Designing a minibinder for an archaeal ferritin family protein

A tyrosine on one of the target's helices sits in the middle of this binding site, among polar and charged neighbours. The target is a ferritin family protein from a Thermoplasmatota archaeon, and the binder is a 72-residue miniprotein. All structures and changes in binding described here come from computation, not experiment.

Target sequence: MVKEFTEKDISKLKLEDILSFAAKSEIEAQHLYEKISKINRDASLETLVDRLIDEEKSHERKIRSMFNDFFPEKEIGEFDVDKDDFSDITEIKDEDNGVKEDNGVKALLEIAIEKEKRASEFYRTLSEEVDDKDAVSNLLSYLAYMENEHHSLLQKELSGRK

Starting binder: RRLRLAFFAPSGFKGFTEKQLQNFLAYMTPEVAEEIKENPSAEDREELEEALAELRELVDEKIEELRRERAQ

That central tyrosine is the target's Tyr145. The binder approaches the site with a loop near its N-terminus and with its first helix. Each round makes one or two swaps in the parent, the best design so far, and is compared with it.

Problem: Binder Ser11, in the loop, hydrogen bonds to target Glu149, while Ala26, in the first helix, grazes target Asn138. What do S11N and A26V do together?

Solution: The variant scores far below the parent. No reliable binding pose emerges, so new contacts cannot be read. Both side chains grow and may crowd the interface, but their effects cannot be separated.

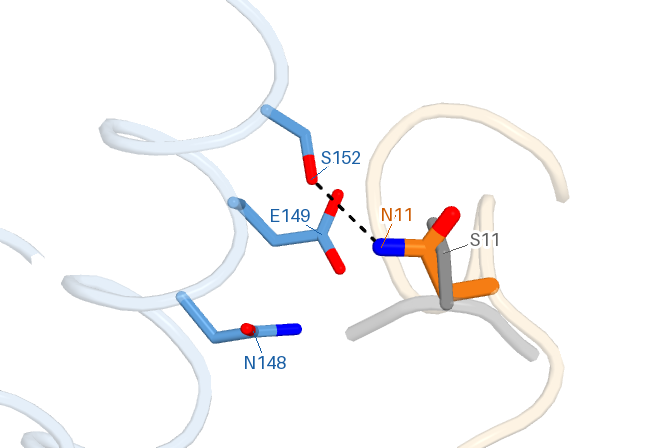
S11N near target Asn148, Glu149 and Ser152, with the old side chain gray, the new one orange and target residues blue. These views use one predicted model apiece and draw its polar contacts as dashes; the discussion ignores those that don't recur across predictions.

Problem: Binder Tyr27, in the first helix, hydrogen bonds to target Lys62 and rests against Asn138, Leu139 and Tyr142. What happens with Y27F?

Solution: Predicted affinity decreases sharply. Phenylalanine touches the same residues but has no hydroxyl to bond with the lysine. That missing polar link is the likely cost.

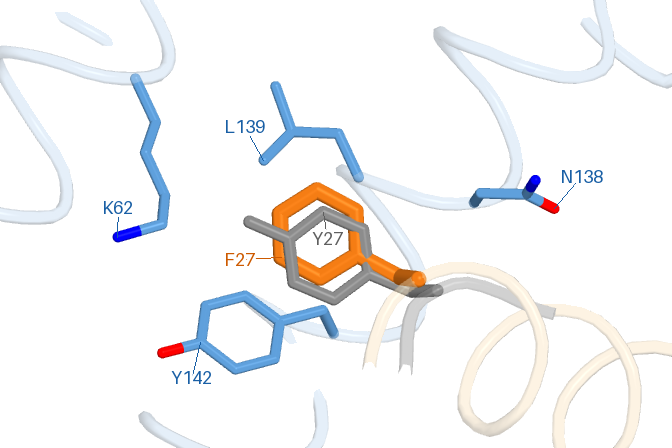
Y27F with target Lys62, Asn138, Leu139 and Tyr142.

Problem: Binder Phe24, on the same helix, lies against target Ser141, Tyr142 and Tyr145. How does F24Y fare?

Solution: It comes out far behind in the prediction, and the binder cannot be placed with confidence. The added hydroxyl may find neither room nor a partner beside the target's two rings.

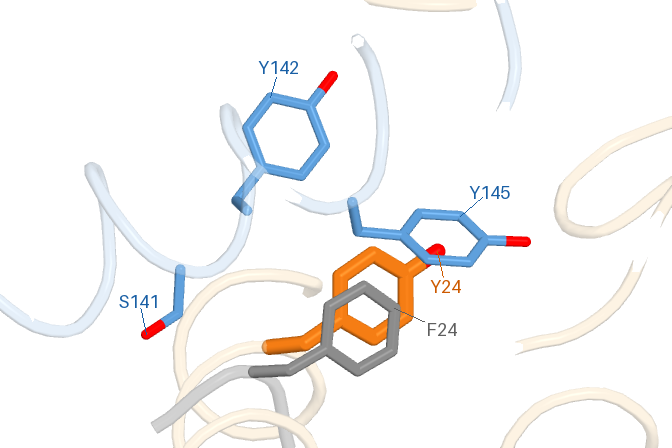
F24Y with target Ser141, Tyr142 and Tyr145.

Problem: In the binder's loop, Phe7 bonds through its backbone to target Tyr145, and Phe16 nestles against target Arg124, Ala144 and Tyr145. What follows from F7M with F16W?

Solution: The pair is predicted to be very harmful, leaving no dependable pose. Tryptophan's bulk or the loss of the ring at position 7 could disturb the loop, but this round cannot say which.

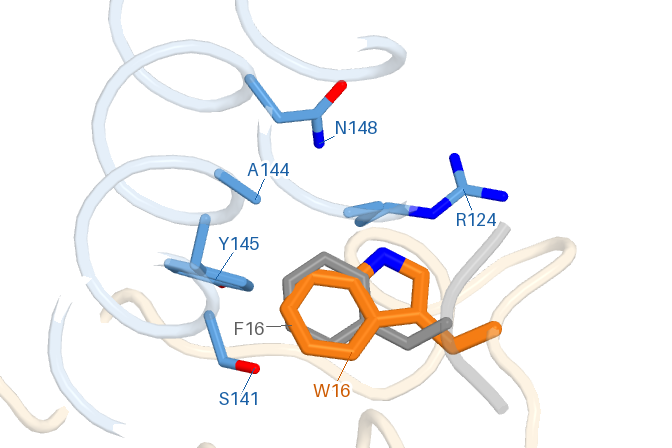
F16W with target Arg124, Ser141, Ala144, Tyr145 and Asn148.

Problem: Binder Phe16 and Phe24 both touch target Tyr145, the first also reaching Arg124 and Ala144, the second Ser141 and Tyr142. What about F16W with F24L?

Solution: The modelled interaction gets weaker. Both new side chains keep the old partners, and the tryptophan adds target Ser141. Despite some new packing elsewhere, binder Ser11 and Gly12 lose their hydrogen bonds to target Glu149, and binder Lys14 loses its bond to Asn148. The reshaped pair may shift the loop, though neither swap is tested alone.

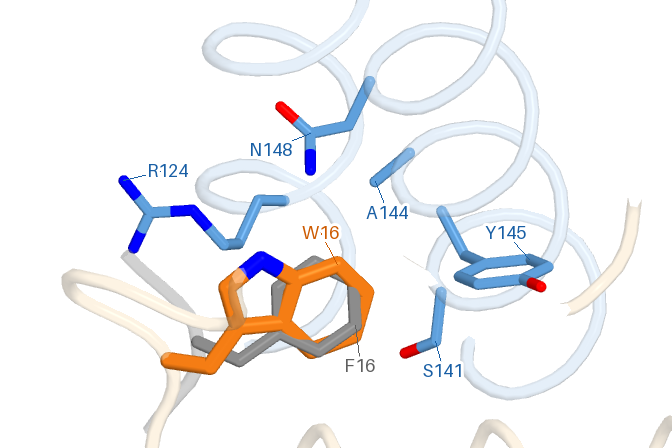
F16W among target Arg124, Ser141, Ala144, Tyr145 and Asn148.

Problem: Binder Phe13, in the loop, leans on target Tyr145, and Glu35, in the first helix, forms a salt bridge with target Lys62. What is the effect of F13Q and E35W?

Solution: This design scores far below the parent and yields no trustworthy pose. It gives up both an aromatic contact and a charge pair, and either loss could matter.

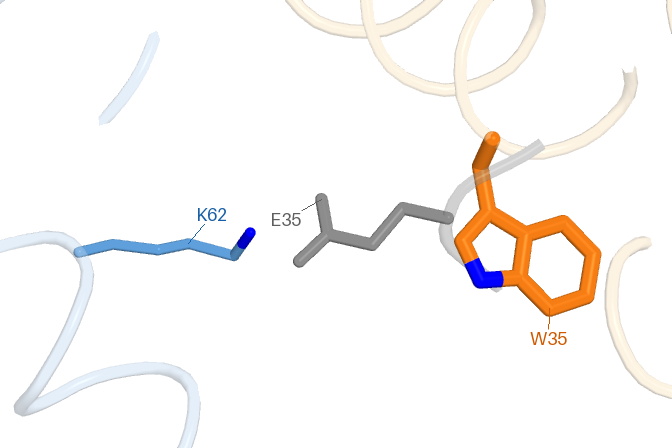
E35W near target Lys62, with the variant laid onto the earlier design's pose.

Problem: In the binder's loop, Ala6 has no lasting contact with the target, and Ser11 hydrogen bonds to target Glu149. Where do A6R and S11A lead?

Solution: Predicted affinity increases, and this variant becomes the parent. Arg6 has no consistent partner here, and Ala11 only brushes target Asn148 and Ser152. Binder Phe16 gains contact with target Ser141, and binder Asn23 now bonds to Ser137 and Ser141, while the bonds from binder Gly12 to target Glu149 and binder Thr17 to target Glu128 disappear. The binder may be settling slightly differently, or the added positive charge may suit this acidic target. Neither swap can take sole credit.

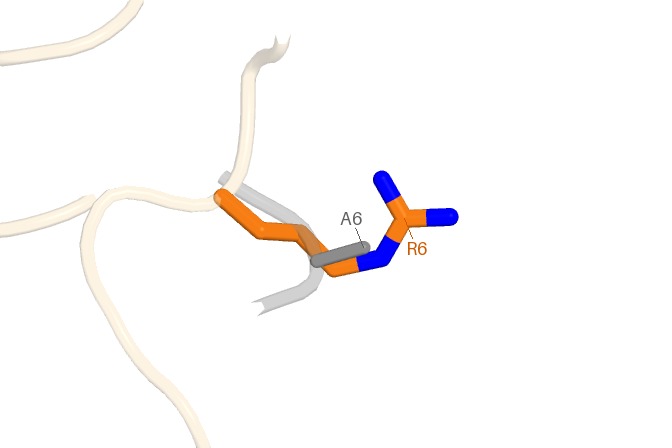
A6R, with no target residue close enough to be drawn.

Problem: Binder Leu55, in the second helix, makes no regular contact with the target. What does L55I do?

Solution: It comes out ahead in the prediction and is carried forward, joining A6R and S11A in the parent. Ile55 also stays clear of the target. Target Lys62 now pairs with binder Glu31 instead of Glu35, and its hydrogen bond with binder Tyr27 is restored. Binder Asn23 loses its bond to target Ser137, and binder Val32 leaves target Tyr142. The effect is presumably indirect, perhaps through the way the binder's helices fit together.

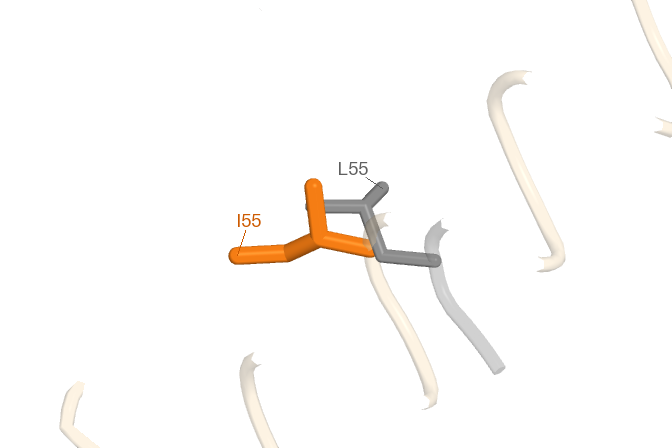
L55I, with no target residue near enough to be shown.

Problem: In the current parent, the binder's loop residue Phe8 sits against target Tyr145. How is F8R received?

Solution: The swap is predicted to be harmless, with no clear gain, so the parent stays. Arginine only skims Tyr145, which suggests that a ring here is dispensable.

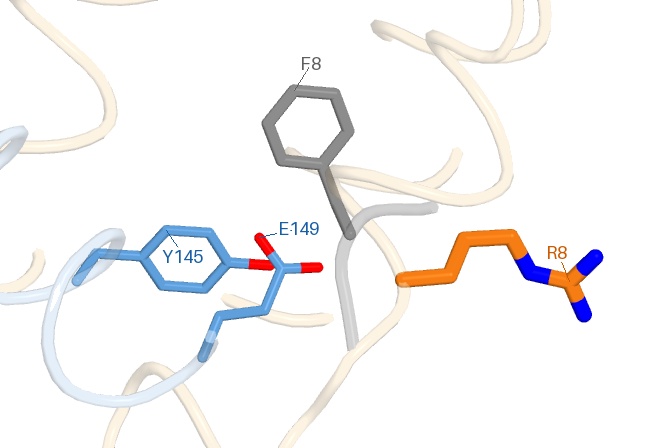
F8R with target Tyr145 and Glu149.

Problem: Binder Gln22, in the first helix, has no settled target partner, while Tyr27 bonds to target Lys62 and touches Asn138, Leu139 and Tyr142. What comes of Q22R with Y27F?

Solution: The modelled interaction gets much weaker. Arg22 finds no partner, and Phe27 keeps the packing without the hydrogen bond. Target Lys62 trades binder Glu31 for Glu35, and binder Thr17 regains its bond to target Glu128. Since Y27F alone was very costly in an earlier parent, it is the likelier cause.

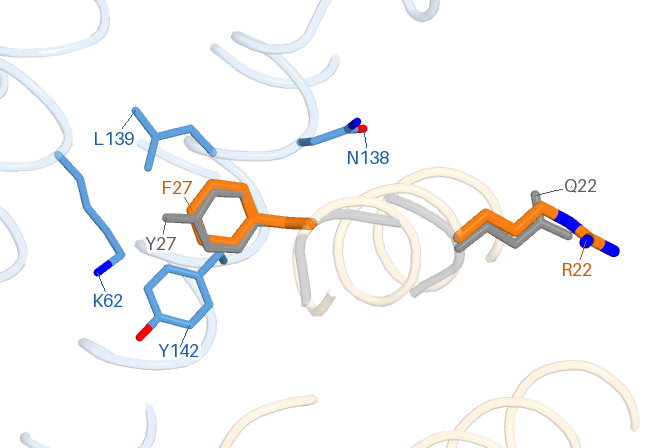
Y27F and Q22R, with target Lys62, Asn138, Leu139 and Tyr142.

Problem: In the binder's first helix, Gln20 hydrogen bonds to the target's Arg124 backbone, Ser127 and Glu128. Binder Asn23 bonds to target Ser141 and touches Ser137 and Asn138. What happens with Q20E and N23R?

Solution: Predicted affinity decreases steeply. The binder adopts a different pose, in which its Glu20 pairs with target Lys62 and bonds to Ser58, and its Arg23 pairs with target Glu55 and touches Met146. In the old pose, glutamate would face the like charge of target Glu128 and could not donate hydrogen bonds as glutamine does. That, or the arginine's length, may drive the move.

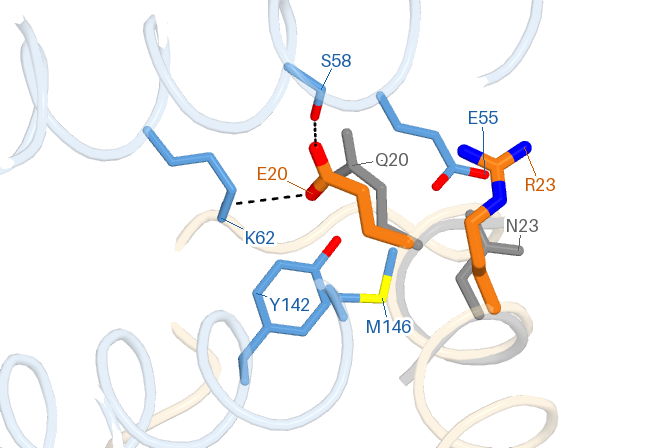
Q20E and N23R with target Glu55, Ser58, Lys62, Tyr142 and Met146, the old binder laid onto the new pose.

Problem: Binder Ala9, in the loop, makes a backbone hydrogen bond to target Tyr145. What does A9T bring?

Solution: The variant scores below the parent. Threonine keeps that bond and adds backbone and side-chain bonds to target Glu149. Elsewhere, binder Lys19 gains a salt bridge with target Asp131, and binder Glu31 loses its bridge with Lys62. The contacts do not clearly explain the decline, although a branched side chain might strain the loop.

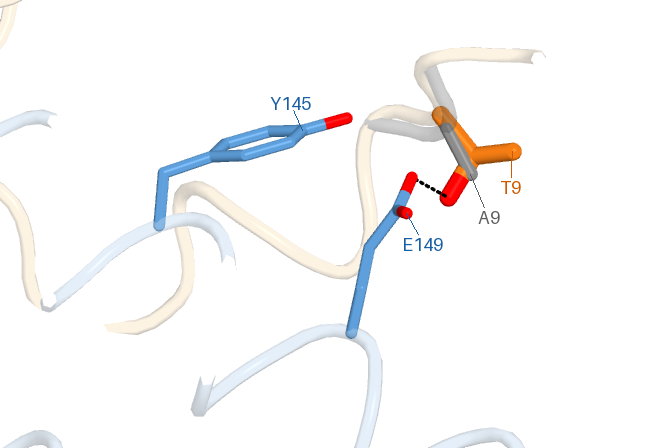
A9T with target Tyr145 and Glu149.

Problem: Binder Asp60, in the second helix, has no persistent target contact, whereas Ala9 has its backbone bond to target Tyr145. How do A9T and D60A fare together?

Solution: They come out behind in the prediction. The Thr9 backbone bonds to target Tyr145 and Glu149, and Ala60 gains no partner. Target Lys62 loses its links to binder Tyr27 and Glu31 and pairs with Glu35. The result resembles A9T alone, so D60A offers no evident rescue.

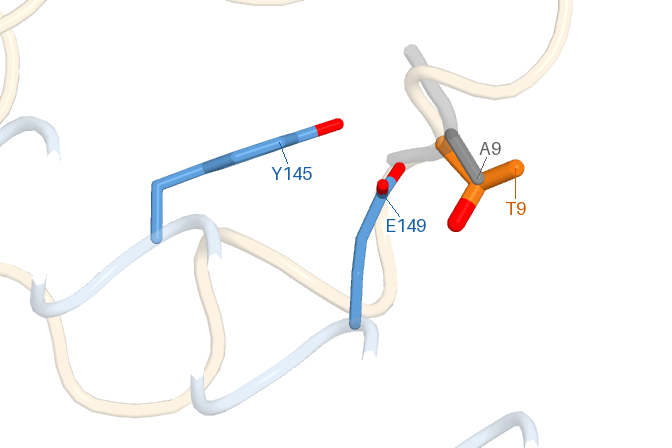
A9T beside target Tyr145 and Glu149.

Problem: The ring of binder Phe13 rests on target Tyr145. What is the result of F13V?

Solution: It is predicted to be very harmful. Valine still touches Tyr145, but the backbone bonds from binder Ala9 to target Tyr145 and from binder Lys14 to target Asn148 vanish, and binder Phe16 shifts from target Ser141 toward Asn148. The large ring probably holds the loop in shape, a reading that also fits the earlier variant containing F13Q.

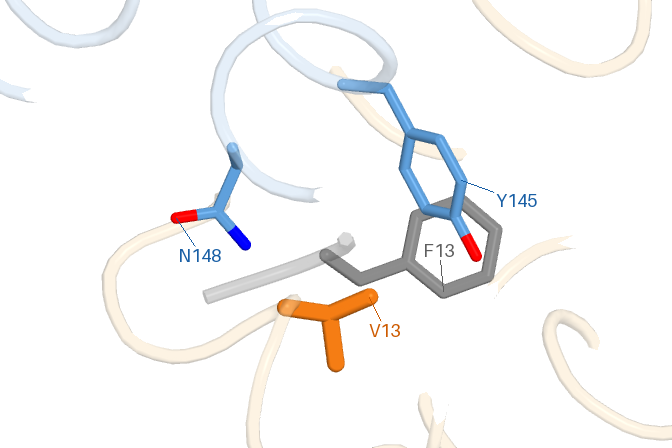
F13V with target Tyr145 and Asn148.

Problem: Binder Tyr27 reaches from target Asn138, Leu139 and Tyr142 to its hydrogen bond with Lys62. What does Y27V do?

Solution: The modelled interaction gets weaker. Valine retains Asn138 and Tyr142 but loses Leu139 and Lys62, probably because it is too short. Binder Asn23 regains a bond to target Ser137. The contacts leave unclear why valine costs less than phenylalanine.

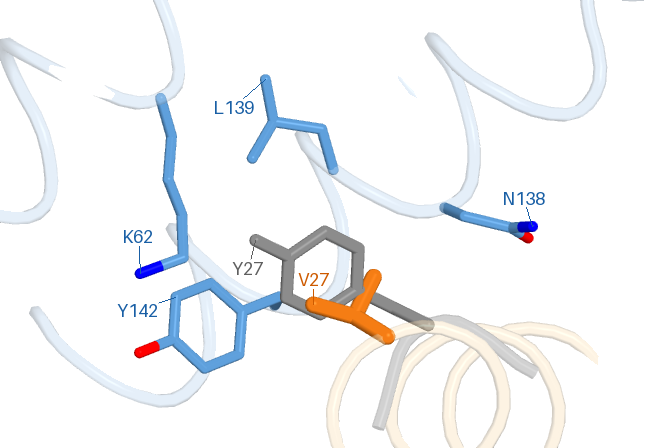
Y27V with target Lys62, Asn138, Leu139 and Tyr142.

Problem: Starting again from binder Tyr27, with its bond to target Lys62 and its contacts with Asn138, Leu139 and Tyr142, what does Y27A do?

Solution: Predicted affinity decreases greatly. Alanine touches the same target residues as valine, with less surface to offer. Every replacement tried here lacks the bond to Lys62, which suggests that tyrosine's reach and hydroxyl work together.

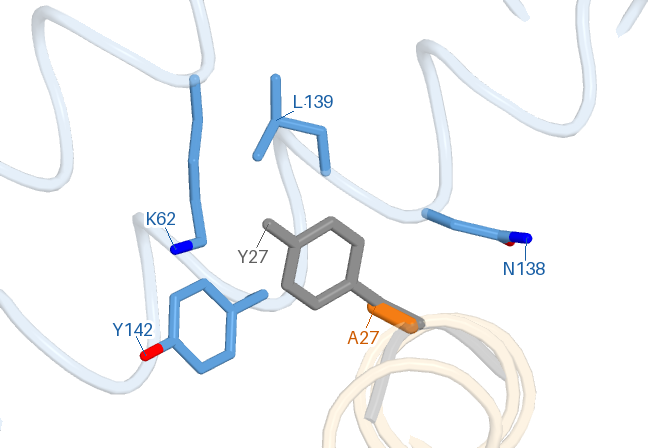
Y27A with target Lys62, Asn138, Leu139 and Tyr142.

The best design overall comes from the eighth round and carries A6R, S11A and L55I. It scores far above the starting binder and has a confidently predicted interface. In this final model, binder Arg6 forms a salt bridge with target Glu55, a contact that was not consistent when the swap first appeared.

Final binder: RRLRLRFFAPAGFKGFTEKQLQNFLAYMTPEVAEEIKENPSAEDREELEEALAEIRELVDEKIEELRRERAQ

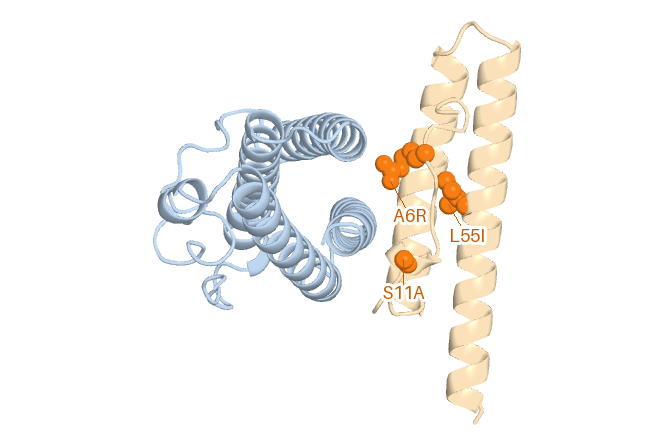
The whole final complex, with the target pale blue, the binder pale orange and side chains that differ from the start as orange spheres.

The predictions favor a binder that surrounds target Tyr145 with phenylalanines at positions 13, 16 and 24, with the evidence for 16 coming only from paired swaps. The loop should keep its backbone bonds from positions 9, 12, 14 and 15 to target Tyr145, Asn148 and Arg124. Alanine suits position 9, while position 11 can do without its hydroxyl and position 8 without its ring.

Along the binder's first helix, the predictions favor tyrosine at 27, with a glutamate nearby to share target Lys62. They also favor the neutral amides Gln20 and Asn23, though these were only replaced together. Outside the interface, isoleucine is preferred to leucine at binder position 55. The changes to avoid are shrinking the ring at 13, adding a hydroxyl at 24, removing the one at 27, and putting charges at 20 and 23 together. Extra hydrogen bonds to target Glu149 bring no predicted benefit in these designs.